Interviewer: A loop glycine, its backbone open between a phenylalanine and a valine, marks this site on a bacterial DUF2442 domain-containing protein. Our binder is a nanobody, numbered sequentially rather than by an antibody scheme.

The target sequence is: MNPRVKAVKARDDYKLEITFSNGEVGMYDCSPLLNFGVFTELKDKIYFQQARAAHGTVVWPHEQDICPDTSYLDSVKIKKSPNKSLQRTGTKSRASTEFCRSAK

The starting nanobody is: EVKLVESGGGLVQPGGSLRLSCAASGSISIFQIMGWYRQTPGKQRDLVADILSSGRTAYGDSVKGRFTISRDNTKNTVYLQMNSLKPEDTAVYYCYGFRHRHGQYWGQGTQVTVSS

Predicted structure:
Amino acid sequence: MNPRVKAVKARDDYKLEITFSNGEVGMYDCSPLLNFGVFTELKDKIYFQQARAAHGTVVWPHEQDICPDTSYLDSVKIKKSPNKSLQRTGTKSRASTEFCRSAK
Amino acid sequence: EVKLVESGGGLVQPGGSLRLSCAASGSISIFQIMGWYRQTPGKQRDLVADILSSGRTAYGDSVKGRFTISRDNTKNTVYLQMNSLKPEDTAVYYCYGFRHRHGQYWGQGTQVTVSS
């Protein structure tokens, strides 16, 4: 099971700095999402900055969320915890077809 | 490459119902978001409804309470149940999907006409 979102900090360039449950920190780029569906509301930077961690992922006030697995797998890792929990490589080595499973 | 094909459009009287289907040529579990836009001539596409990978749904204000989006992963199909249809719902309805890092997918559209 991939690490879950523990904390999030929205930047002013449509990127999220995400702290994961295993202590890793990643940068998730939301800019490709901004033209689709309810994610178009994220173009408002004041609204975008209301991102919060909930239910193991990133959520906005009008119930936009991102896939928990892709929040981790598609983030560019920028720092790691010195005391990380080990994650089995098989749980995150799947092709993109299983990246958008619901978090439990 | 996954292709999206809409069906179920047609002519219906006000107050009537239609169910649109969006069949994918591959697994729909790959999409961060899937849903429906509609377009009338000379206007931009408007969001109708979408469903996120988590299963959460959202609706445009003008269709809330009348339309329901759902998905069936075993049939690789997204549905739009449209009830209490109004002449203002007349449009071409487009199925769409978005896959992070892979891009956008659009169907060819299906016409819905609500007229007495």

How do they meet?

Designer: All structures and outcomes here are computed, with each mutation judged from a predicted interface and nothing measured. That glycine is the target's Gly37, in a loop with Phe36, Val38 and Phe39 that all three CDRs touch. CDR2 also reaches the target's Glu63 to Asp65, and CDR3 its Asp74.

Interviewer: What does Y96F do in CDR3?

Designer: Its predicted effect is negative, so the start remains the running best. The binder's Tyr96 rests on target Phe36 and hydrogen-bonds to the backbone of target Gly37. Phenylalanine lacks the hydroxyl, which may be the cause, but the candidate cannot be placed reliably enough to tell.

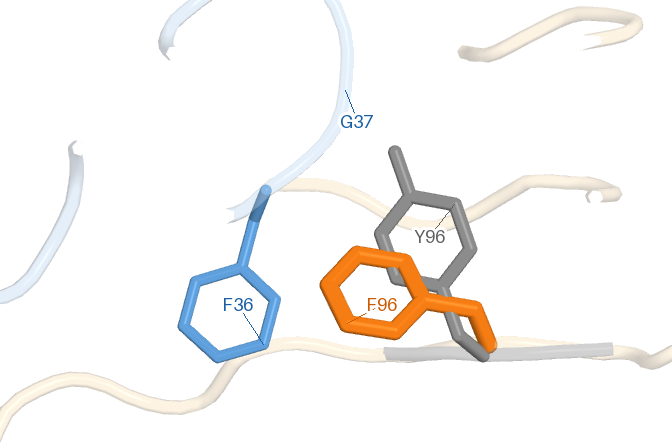
Y96F overlaid on the earlier pose, with the old side chain gray, the new one orange and target Phe36 and Gly37 blue. In every panel, a dashed line is a polar contact in that particular model; the description keeps to bonds found in a majority of the models.

Interviewer: And S29D, in CDR1?

Designer: The predicted effect is neutral, and serine stays. It only grazes target Cys100, while aspartate forms a backbone-to-backbone hydrogen bond there, to no evident benefit.

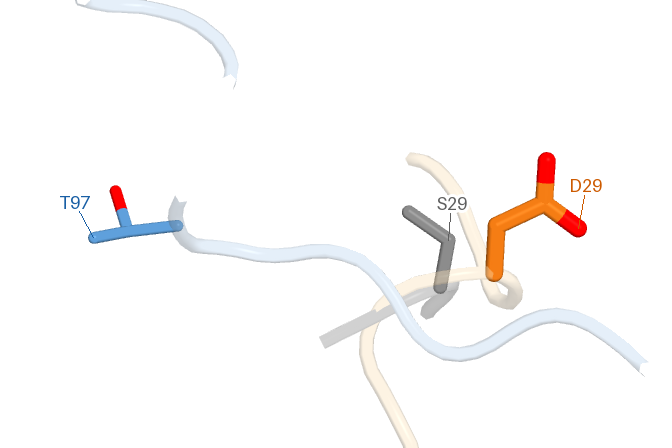
S29D beside target Thr97.

Interviewer: What about S29H?

Designer: That candidate is less likely to bind, by the model. Serine's faint touch on target Cys100 gives way to an uncertain pose, so the contacts offer no explanation.

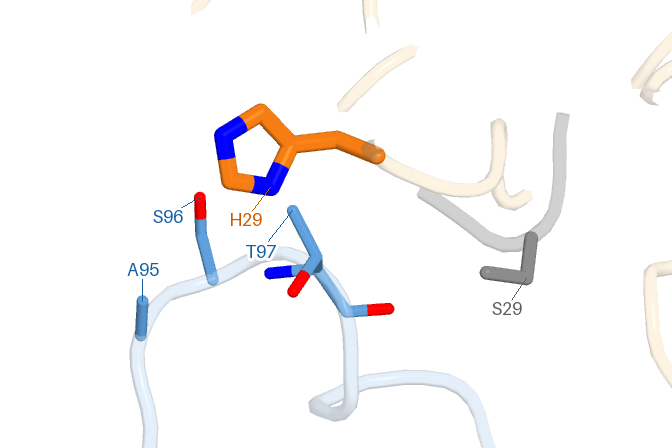
S29H overlaid on the earlier pose, near target Ala95, Ser96 and Thr97.

Interviewer: How does I33V, also in CDR1, fare?

Designer: The predicted effect is positive, making this the running best. Isoleucine lies against target Phe39, and the smaller valine meets Phe36 as well. Binder Asp50 and Ala58 gain contact with target Gly37 as framework Tyr37 and Leu47 lose it, suggesting that the target loop settles differently against the nanobody.

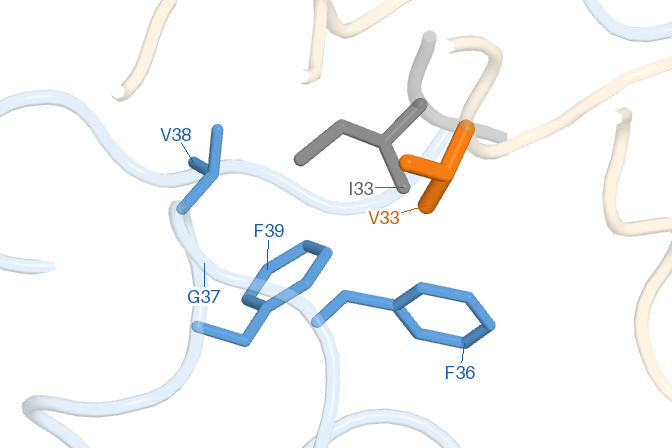
I33V with the target loop from Phe36 to Phe39.

Interviewer: And V33N at that position?

Designer: It is far less likely to bind, by the model. Asparagine keeps target Phe39 but loses Phe36, and the new contacts with target Gly37 disappear. A polar amide probably pays to shed its water among these aromatic rings.

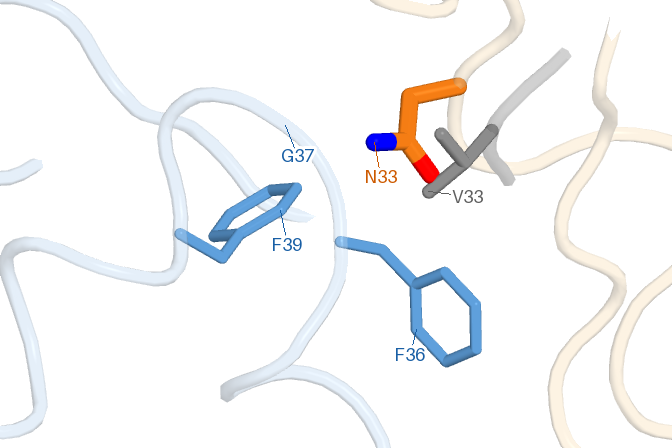
V33N with target Phe36, Gly37 and Phe39.

Interviewer: What happens with R56F in CDR2?

Designer: Binding becomes more likely, by the model, and the mutation joins I33V in the running best. Arginine touches target Val38 and Glu63 and hydrogen-bonds to the backbone of target His62. Phenylalanine gives up that bond but lies across all three and Gln64, so a flat ring seems to suit this surface. New bonds from binder Ser53 to the backbone of target Arg101 and Ala103 may contribute.

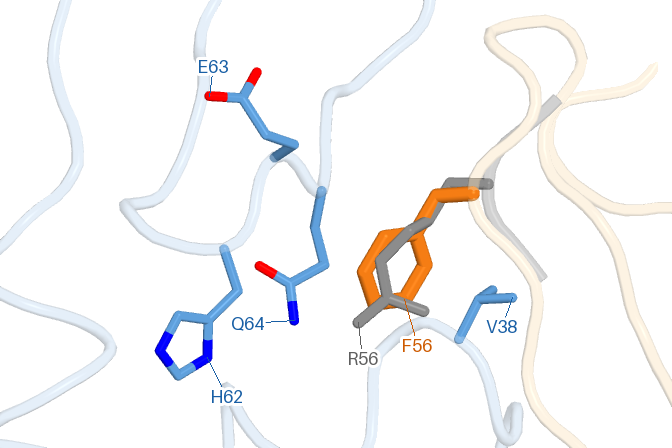
R56F with target Val38, His62, Glu63 and Gln64.

Interviewer: What about H100S in CDR3?

Designer: It has a positive predicted effect and is carried forward. Histidine both presses against target Asp74 and hydrogen-bonds to it, whereas serine keeps just the bond. Its small hydroxyl seems a sufficient partner for the carboxylate. Elsewhere, binder Ile30 gains contact with target Phe99.

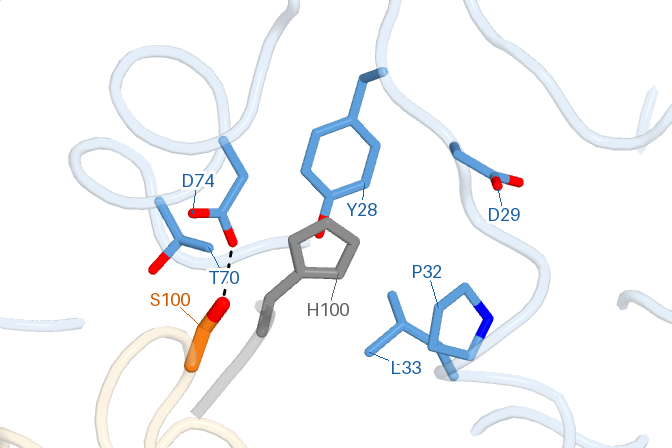
H100S with target Tyr28, Thr70, Asp74 and their neighbours.

Interviewer: And S53P in CDR2?

Designer: This candidate is more likely to bind, by the model, and becomes the running best. Proline stays against target Cys100 but drops serine's bonds to the backbone of target Arg101 and Ala103, and other contacts vanish too. Those losses don't explain a gain. Proline may stiffen CDR2 in a useful shape.

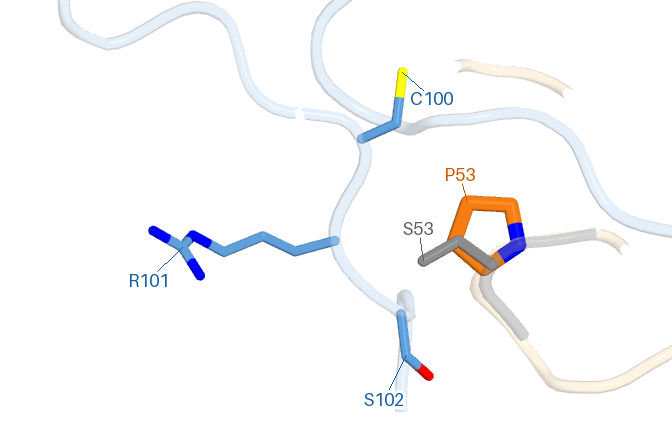
S53P with target Cys100, Arg101 and Ser102.

Interviewer: What does D50S do in the same CDR?

Designer: The predicted effect is strongly negative. Binder Asp50 nestles against target Gly37 and Val38, hydrogen-bonding to the backbone of both. With serine, no dependable pose emerges. It is plausibly too short to replace a carboxylate that can accept bonds from neighbouring backbone amides.

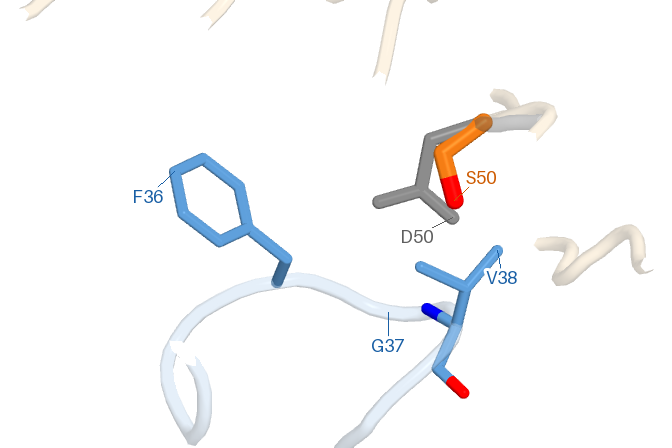
D50S overlaid on the earlier pose, with target Phe36, Gly37 and Val38.

Interviewer: V33I restores the starting residue. What follows?

Designer: Binding is about as likely, by the model, so valine stays. It now touches target Phe36 and Val38, and isoleucine adds Phe39. Valine's earlier advantage apparently depends on the surrounding sequence.

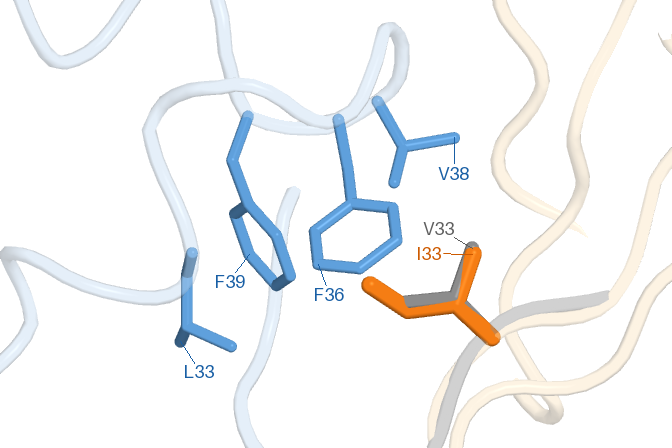
V33I with target Leu33, Phe36, Val38 and Phe39.

Interviewer: How does S100Y compare?

Designer: Its predicted effect is neutral, and it is not kept. Tyrosine trades serine's bond to target Asp74 for packing against the target's Tyr28, Pro32 and Asp74 and a bond to its Asp29 backbone. The broader contact brings no net gain.

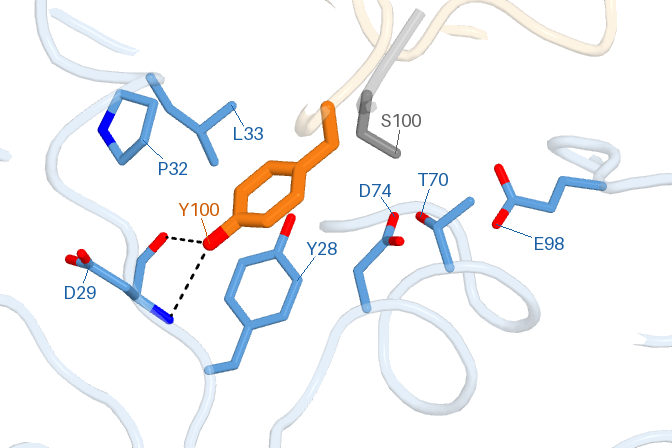
S100Y with target Tyr28, Asp29, Pro32 and Asp74.

Interviewer: And S100Q?

Designer: Here the predicted effect is negative. Glutamine hydrogen-bonds to target Tyr28 and merely leans on target Asp74. It may give up serine's bond without the compensation a tyrosine ring provides.

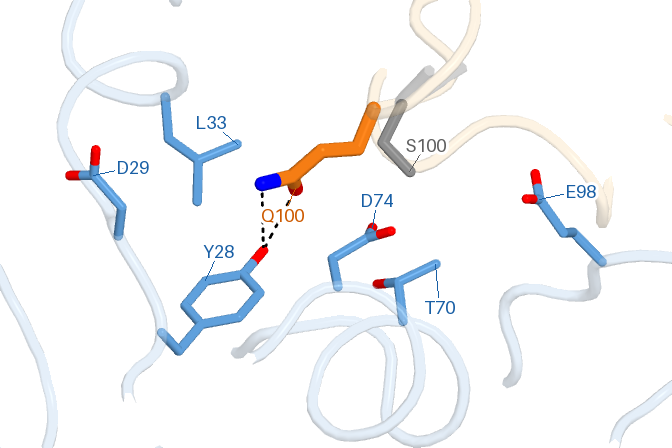
S100Q with target Tyr28, Asp74 and their neighbours.

Interviewer: Back in CDR1, what does S29L do?

Designer: Predicted binding is essentially unchanged, so serine remains. By now it touches target Phe99 and bonds backbone to backbone with target Cys100. Leucine loses the former contact but keeps the bond, which needs no particular side chain.

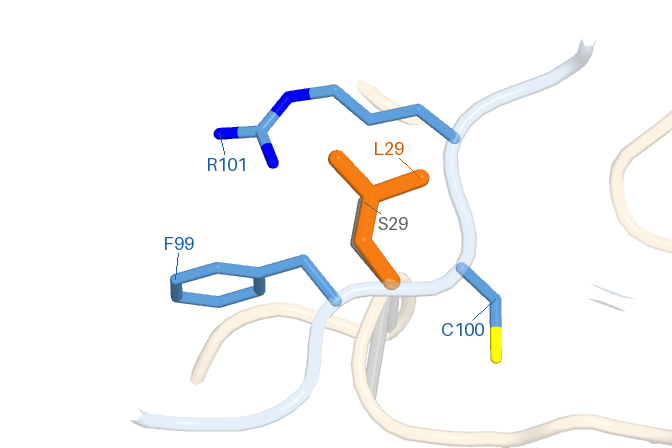
S29L with target Phe99, Cys100 and Arg101.

Interviewer: What about L52V in CDR2?

Designer: The candidate is much less likely to bind, by the model. Both residues touch target Val38 and Phe39, while nearby binder Ser54 rearranges its bonding around target Glu63 and Asp65. The shorter, beta-branched valine may fill the space less well and shift CDR2, though the contacts hardly explain so large a drop.

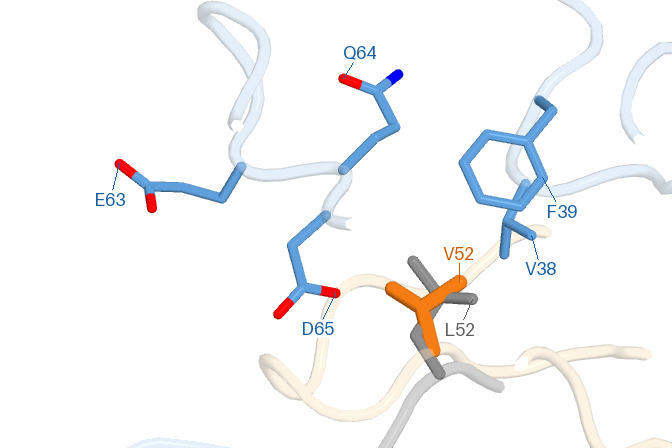
L52V with target Val38, Phe39 and Glu63 to Asp65.

Interviewer: And R101G in CDR3?

Designer: The predicted effect is neutral, and arginine is retained. Binder Arg101 forms a salt bridge with target Asp74, whereas glycine makes no lasting contact. Binder Ile30 also leaves target Phe99. Both interactions appear dispensable, the bridge perhaps because water competes for its charges.

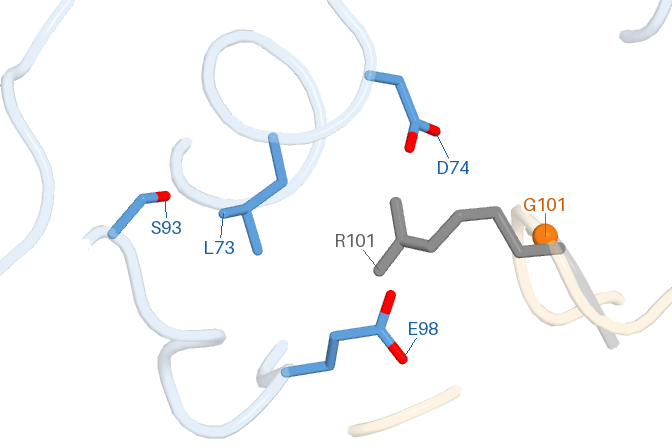
R101G with target Leu73, Asp74, Ser93 and Glu98.

Interviewer: How does I51L fare in CDR2?

Designer: It has a large negative predicted effect. Isoleucine only brushes target Val38, yet the leucine candidate has no trustworthy placement. Direct contact doesn't account for this. Isoleucine may support the shape that positions binder Asp50 and Leu52.

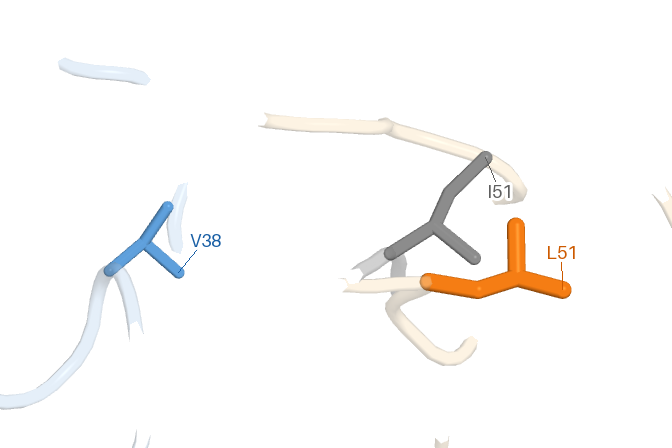
I51L beside target Val38.

Interviewer: What does Y96I do?

Designer: It leaves binding about as likely, by the model, and tyrosine stays. Tyrosine rests on target Phe36, which isoleucine scarcely reaches, and binder Arg99 loses its salt bridge to target Glu98. In the running best, tyrosine no longer bonds to target Gly37, which may be why this replacement is tolerated while Y96F in the start is not.

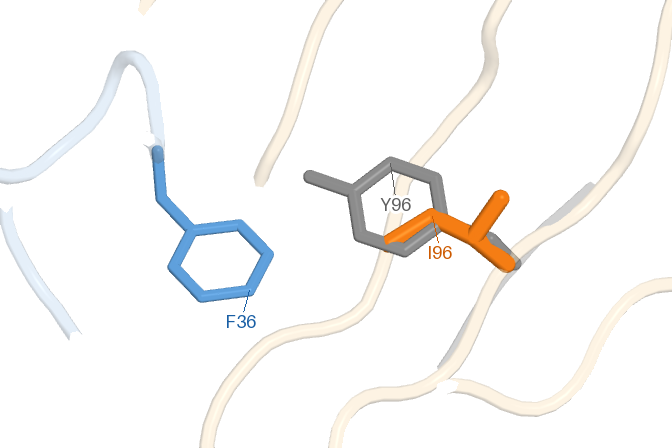
Y96I beside target Phe36.

Interviewer: And S100H, a return to the starting residue?

Designer: The predicted effect is negative. Histidine keeps the bond to target Asp74 and adds packing, but binder Ile30 and Arg99 lose target Phe99 and Glu98, respectively. Each loss is tolerated in another candidate, and bulky tyrosine is tolerated here, so neither a single loss nor size alone explains it.

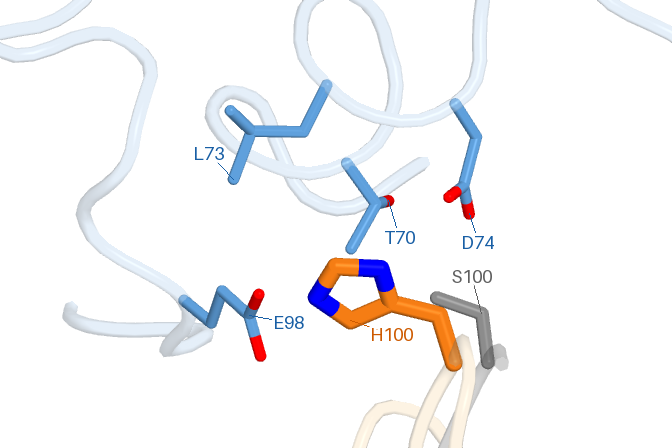
S100H with target Thr70, Leu73, Asp74 and Glu98.

Interviewer: What happens with L52F?

Designer: Binding becomes far less likely, by the model. Leucine fits against target Val38 and Phe39, while phenylalanine leaves the pose unresolved. Taken with L52V, this suggests that the position needs leucine's shape as well as its hydrophobicity.

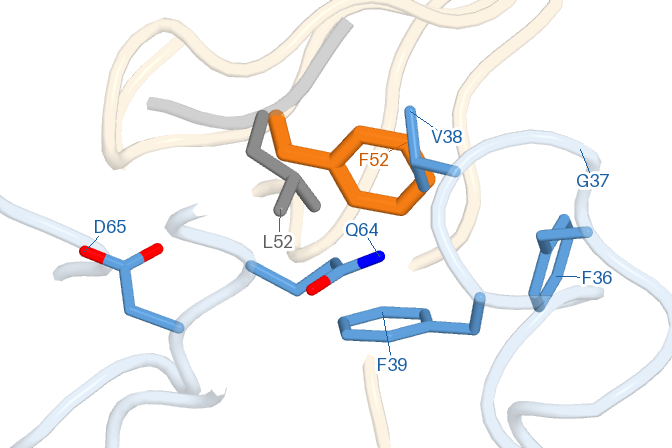
L52F overlaid on the earlier pose, with target Phe36 to Phe39, Gln64 and Asp65.

Interviewer: Which candidate is best overall?

Designer: The one carrying I33V, S53P, R56F and H100S. By the model, it is far more likely to bind than the start, and its interface is confidently predicted.

Its sequence is: EVKLVESGGGLVQPGGSLRLSCAASGSISIFQVMGWYRQTPGKQRDLVADILPSGFTAYGDSVKGRFTISRDNTKNTVYLQMNSLKPEDTAVYYCYGFRSRHGQYWGQGTQVTVSS

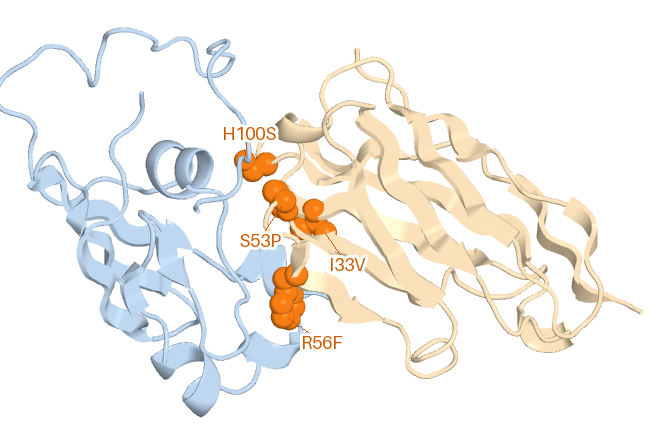
The whole final complex, with the target pale blue, the binder pale orange and side chains that differ from the start as orange spheres.

Interviewer: So what does this target want from a binder?

Designer: The predictions favor a close fit around the target's loop from Phe36 to Phe39. On the binder, that means Asp50 to bond with the loop's backbone, Leu52 and valine or isoleucine at 33 to meet its hydrophobic side chains, and Ile51 left in place. They also favor Phe56 across the target's Val38 and His62 to Gln64, proline at 53, and serine at 100 facing target Asp74, with tyrosine doing about as well there.

Binder positions 29, 96 and 101 accept some changes without gain. The predictions disfavor histidine or glutamine at 100 and, in the starting design, histidine at 29 or phenylalanine at 96. They weigh most heavily against asparagine at 33, serine at 50, and even modest reshaping of the hydrophobic side chains at 51 and 52.